Target, a retroviral-like aspartic protease family protein from Nostocales: MLRIYETEALVDTGAVRTVLPMSIALELGLRIRGQQIAQYANGNEESIGVTEPVIIELVGREITEATLVTGNIVLIGQTVLETLDLLVDCRNQRLLPNPEHPNYPVMRI

Starting minibinder, 74 residues: QSIIERVRSGELPGAVAAPVRLRAPAPPGALREAFRSMMELYEVTAREAERSPEARRYLEEIGEALVAFARKHQ

The site centered on the target's N-terminal strand. Binder residues V16 to A26 ran alongside it, making backbone hydrogen bonds from target V11 to M1 and, on their other edge, with target I55 and E57. The binder's first helix rested against target E8, L10 and I73, and its second touched target R31. All structures and effects on binding described here came from a structure prediction model, and none from a laboratory test. Each variant was built on the best design so far, the incumbent, and compared with it.

The first variant carried L12F, in the loop after the binder's first helix, where leucine had no steady contact. The modelled interface was essentially unchanged. The phenylalanine reached target L10, but binder I4 lost that same partner and binder R8 let go of target E8, so gains and losses may have cancelled.

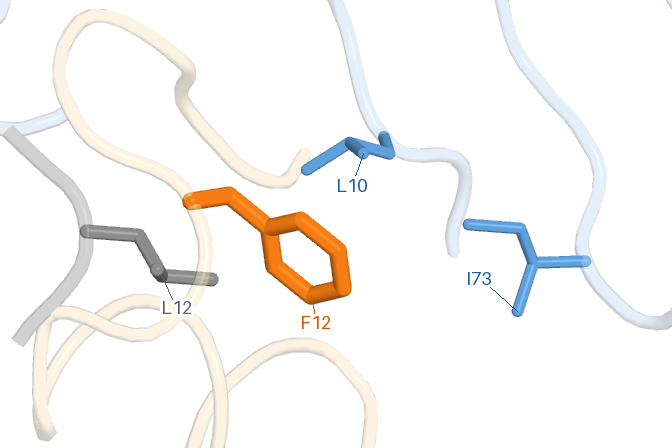
L12F near target L10 and I73, with the old side chain gray, the new one orange and target residues blue. Throughout, dashed lines are the polar contacts of just the one model drawn; some don't hold up in repeat predictions, and the text doesn't count them.

R21E reversed a charge on the binder's strand, where arginine lay against target I4 and formed salt bridges with target E6 and E57. The modelled interface held level. Although the glutamate sat close to both acids, the backbone bond to target E57 survived, suggesting that the main chain mattered more here than charge.

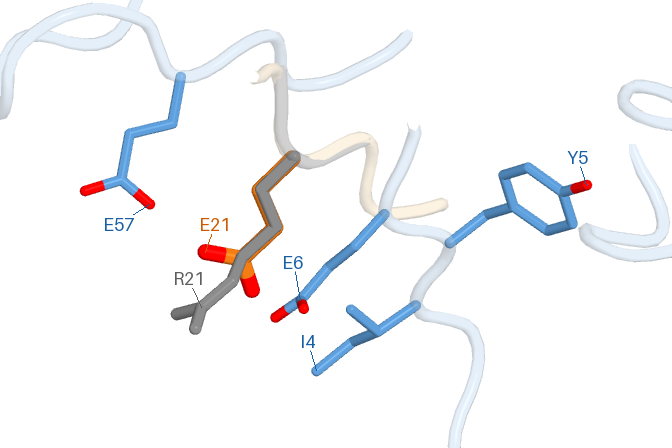
R21E with target I4, Y5, E6 and E57.

P19A removed a strand proline that leaned on target E8. This made no appreciable difference to the modelled interface. Alanine only grazed the target, so the ring's contact was probably dispensable.

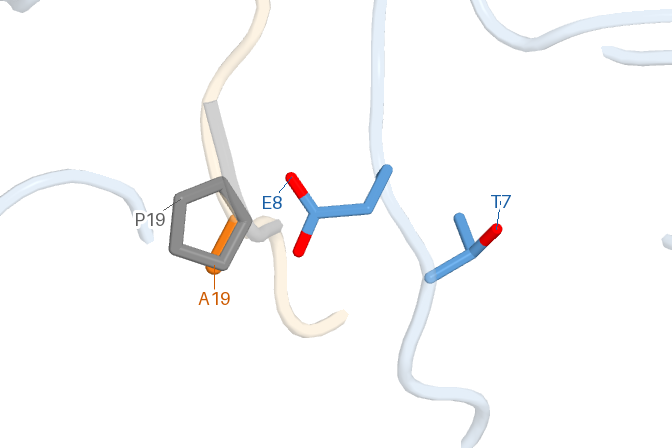
P19A beside target T7 and E8.

V20L enlarged a strand residue that was backbone-bonded to target T7 and nestled against T7, A9 and L58. The modelled interface neither improved nor deteriorated. Leucine kept the bond and exchanged target L58 for V74, apparently an even trade of hydrophobic partners.

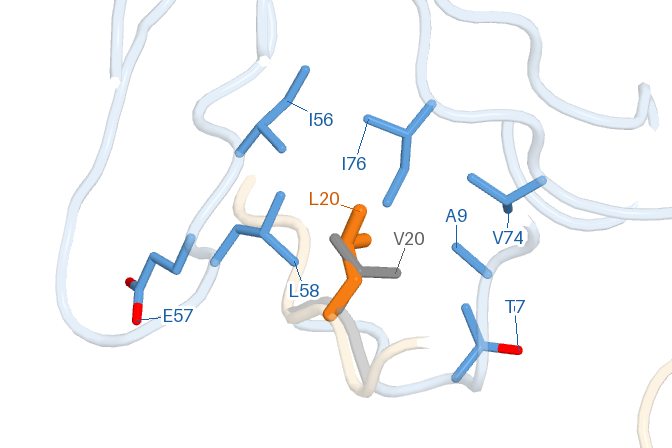
V20L among target T7, A9, I56, E57, L58, V74 and I76.

In the binder's second helix, A34L replaced an alanine that merely brushed target R31. The modelled interface stayed much as it was. The leucine found no lasting partner, which probably left its extra surface unused.

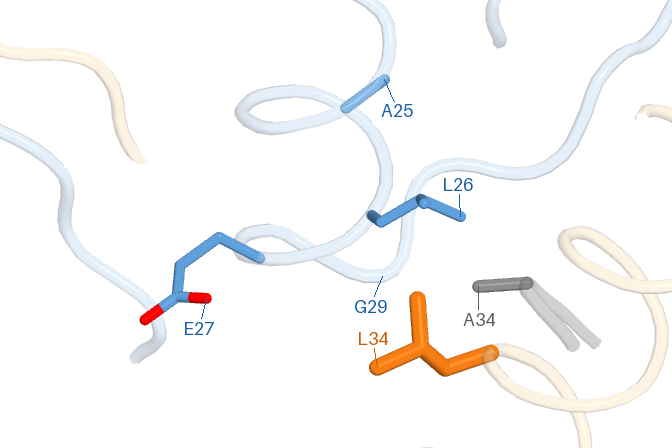
A34L near target A25, L26, E27 and G29, with the old binder superposed on the new pose.

V20I returned to the valine packed against target T7, A9 and L58. No real change in the modelled interface followed. Isoleucine retained those partners and added target V74 and I76, while binder L22 lost target V54, as it had with V20L. The pocket seemed to accept a larger aliphatic group without rewarding it.

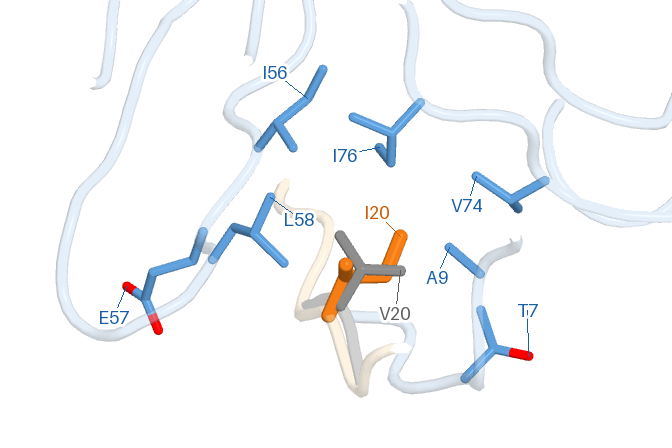
V20I among target T7, A9, I56, E57, L58, V74 and I76.

R21K substituted another base for the arginine paired with target E6 and E57. The modelled interface was about the same. Lysine preserved the packing and backbone bond but formed neither salt bridge, further evidence that these ion pairs contributed little.

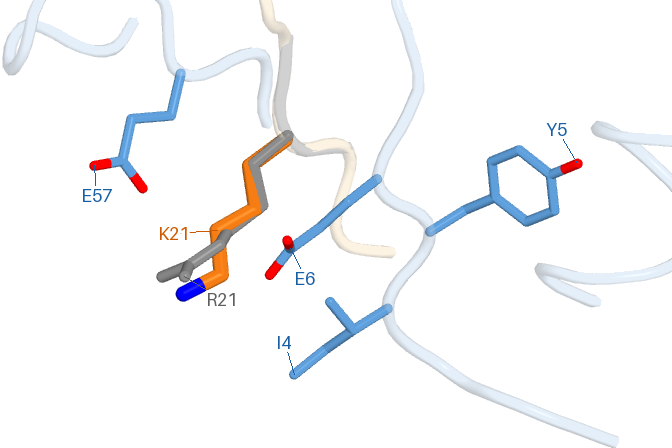
R21K with target I4, Y5, E6 and E57.

V7L lengthened a side chain in the binder's first helix that rested on target L10. The modelled interface improved greatly, and this variant became the incumbent. The pose shifted: leucine settled against target V19, I73 and L75, binder I3 moved to target A15 and L75, and binder I4 left target E8 and L10 for Y40. The longer side chain probably suited this hydrophobic patch, although its own contribution could not be separated from the rearrangement that accompanied it.

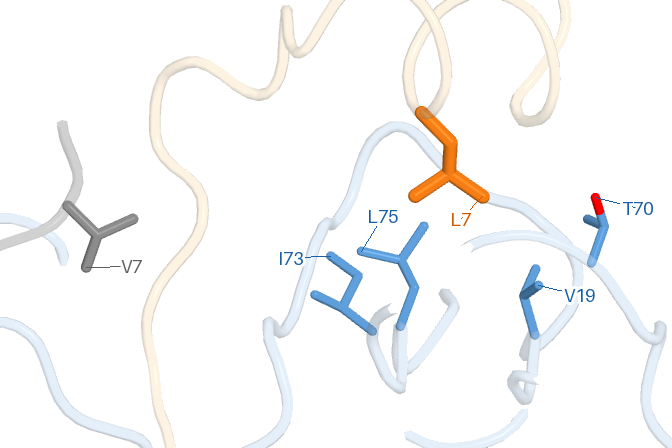
V7L with target V19, T70, I73 and L75, the old binder superposed on the new pose.

R8K altered the next helical residue, which in the new pose hydrogen-bonded to target Y40 and formed a salt bridge with target E46. The modelled interface deteriorated sharply. Lysine made no stable contact, and binder I3 lost target L75. Positive charge alone was apparently insufficient, perhaps because arginine's longer side chain and broad guanidinium group were needed to engage both partners.

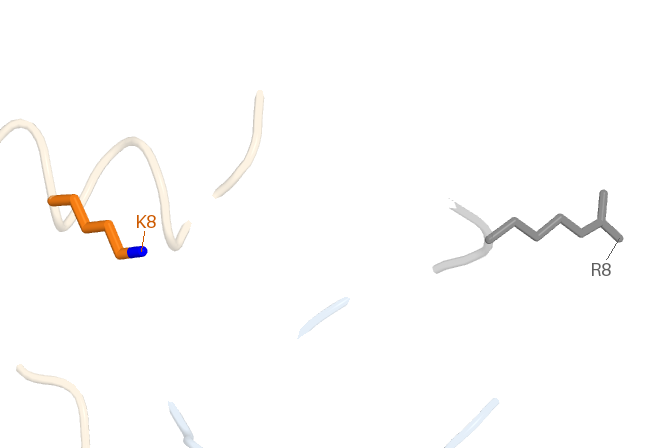
R8K with the old binder superposed on the new pose and no target residue near enough to be drawn.

L31I exchanged isomers in the binder's second helix, where leucine lay against target R3. A large deterioration of the modelled interface resulted. Isoleucine had no consistent partner, and binder A34 and M38 lost target L30 and I32, respectively. Branching next to the backbone may have shortened the side chain's reach or disturbed the seating of the helix.

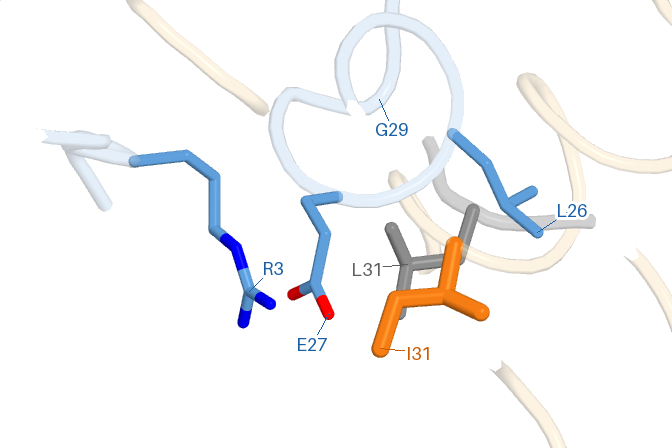
L31I near target R3, L26, E27 and G29.

P25E replaced a proline near the end of the binder's strand that touched target L2. The modelled interface improved, and the mutation joined V7L in the incumbent. The glutamate itself scarcely met target M1 and L2, but binder R23 gained packing against target L2 and E57, and binder L31 against target E27, while a few contacts elsewhere lapsed. The benefit was probably indirect, perhaps from freeing the backbone of proline's constraint.

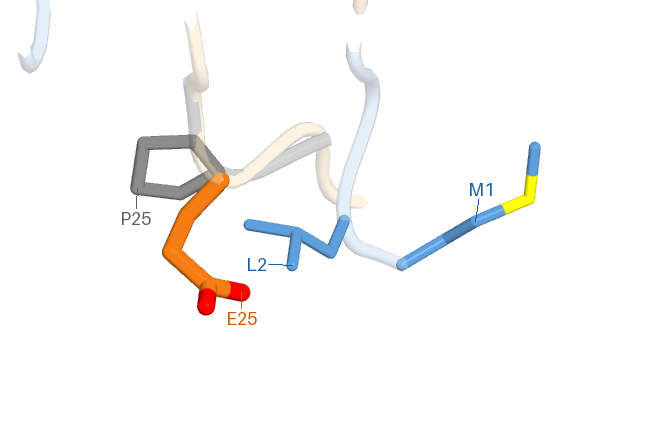
P25E beside target M1 and L2.

Y58R changed a tyrosine in the binder's third helix that packed against target M22, I48 and T70 and hydrogen-bonded to the backbone of target G49 and V69. The modelled interface deteriorated markedly. Arginine turned to a salt bridge with target E46 and a bond to the backbone of target S47, while binder R8 lost both Y40 and E46. The new residue seems to have vacated the tyrosine's niche and competed for R8's acidic partner.

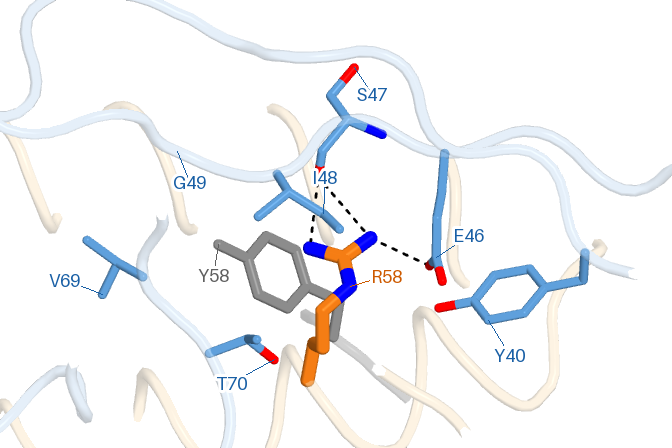
Y58R with target Y40, E46, S47, I48, G49, V69 and T70.

E54D shortened an acid in the same helix that touched target Y40 and hydrogen-bonded to target N44. The modelled interface showed little change. Aspartate kept Y40, lost the bond and lay near the like charge of target E46, while binder I4 regained Y40. The bond to N44 appeared expendable.

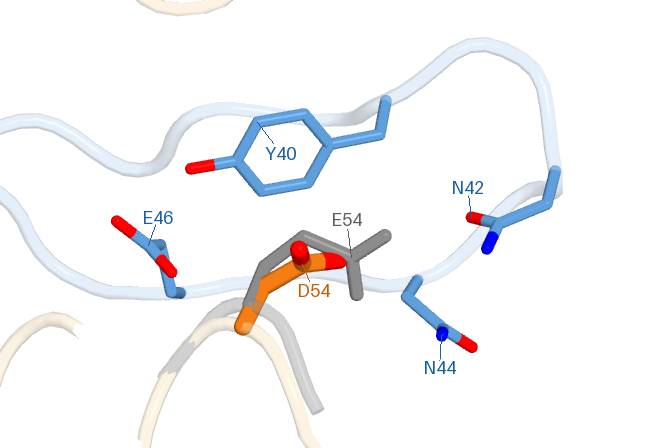
E54D near target Y40, N42, N44 and E46.

V20L was then made in the doubly mutated incumbent, whose valine still touched target T7, A9 and L58. The modelled interface remained comparable. Leucine kept the backbone bond and traded its packing against target T7 for V74, consistent with the pocket's earlier tolerance.

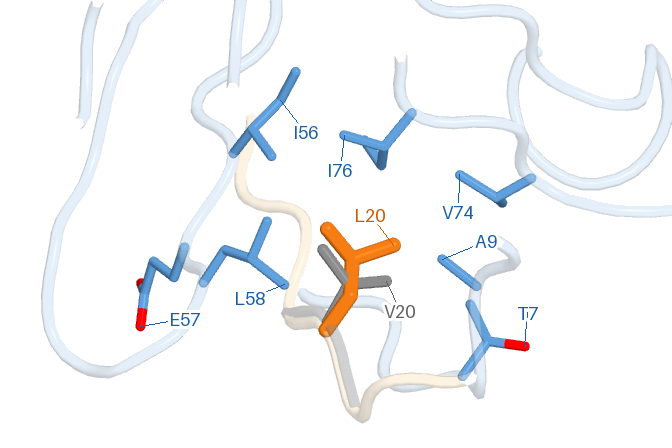
V20L among target T7, A9, I56, E57, L58, V74 and I76.

R21Y put an aromatic ring in place of the arginine, which now contacted target I4, E6 and E57 and was ion-paired only with E6. The modelled interface was effectively unaltered. Tyrosine hydrogen-bonded to E6 and maintained the backbone bond to E57. That bond had persisted with acidic, basic and aromatic side chains alike, which plausibly explained the position's indifference.

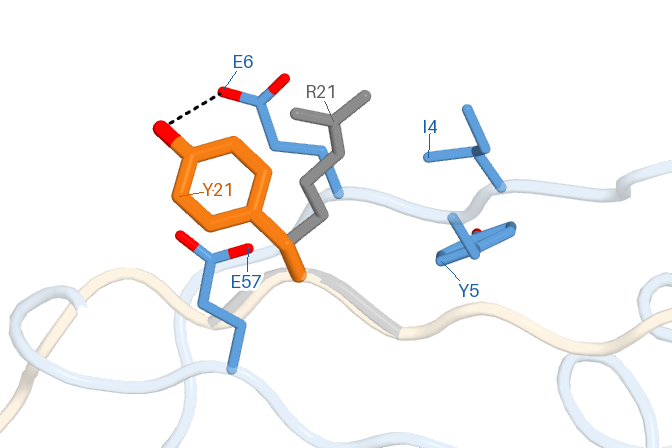
R21Y with target I4, Y5, E6 and E57.

E5R reversed the charge of a residue in the binder's first helix that leaned against target Y40. The modelled interface hardly moved. Arginine only skimmed the ring and nothing else shifted, implying that the original contact was peripheral.

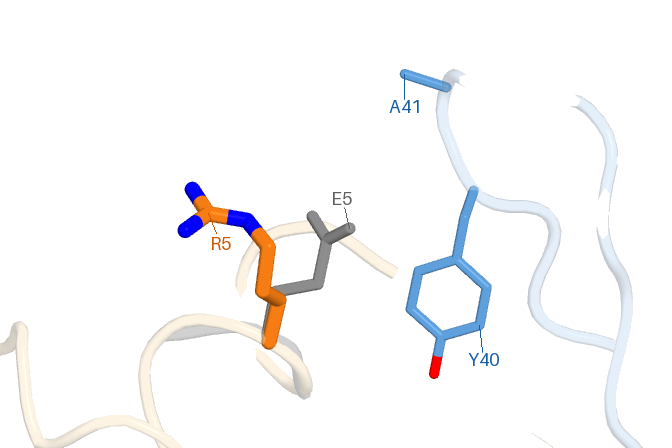
E5R beside target Y40 and A41.

Y58M offered a flexible, nonpolar substitute for the tyrosine lodged among target M22, I48 and T70 and bonded to the backbone of G49 and V69. The modelled interface deteriorated, though less severely than with arginine. Methionine retained only target M22, and binder E61 lost its hold on target T70. Both substitutions suggested that this niche called for the ring's packing together with the hydroxyl's hydrogen bonding.

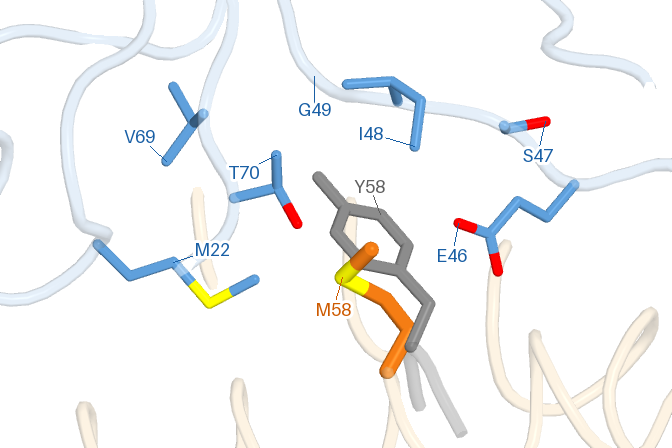
Y58M with target M22, E46, S47, I48, G49, V69 and T70.

L12F was revisited in the shifted pose, where the loop leucine touched target L75. The modelled interface stayed on a par with the incumbent's. Phenylalanine kept L75 and added target L10 and I73; the contacts did not explain why this broader packing brought no gain.

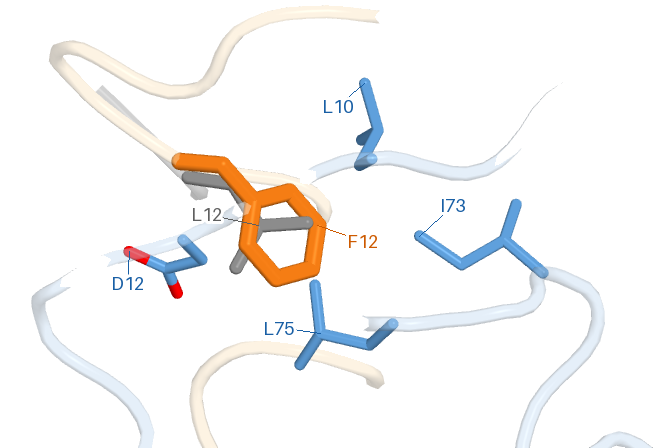
L12F near target L10, D12, I73 and L75.

The best design overall carried V7L and P25E. Its modelled interface was confidently predicted and greatly improved over that of the starting binder.

Final sequence: QSIIERLRSGELPGAVAAPVRLRAEAPPGALREAFRSMMELYEVTAREAERSPEARRYLEEIGEALVAFARKHQ

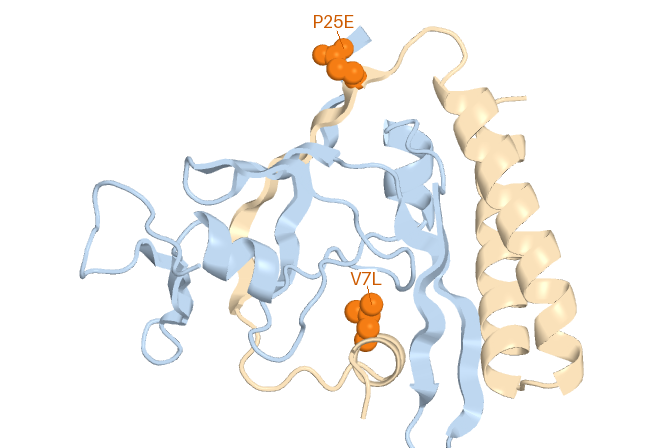
The final complex, with the target pale blue, the binder pale orange and the side chains that differ from the start as orange spheres.

Against this target, the predictions favored a binder strand paired with the target's N-terminal strand, supported by helices bearing a few exacting side chains. Binder position 7 did best as leucine, against the hydrophobic patch around target V19 and I73. Position 8 called for arginine to engage target Y40 and E46, position 31 for leucine against target R3 and E27, and position 58 for tyrosine, packed among target M22, I48 and T70 and bonded to the nearby backbone. Glutamate was preferred to proline at position 25, despite making little contact itself.

Within the strand, position 20 accepted valine, leucine or isoleucine, and position 21 tolerated widely different chemistry. The substitutions at binder positions 5, 12, 19, 34 and 54 were also neutral. The changes to avoid, according to the predictions, were the seemingly conservative lysine at 8 and isoleucine at 31, and the loss of tyrosine at 58, especially to an arginine that could draw target E46 away from binder R8.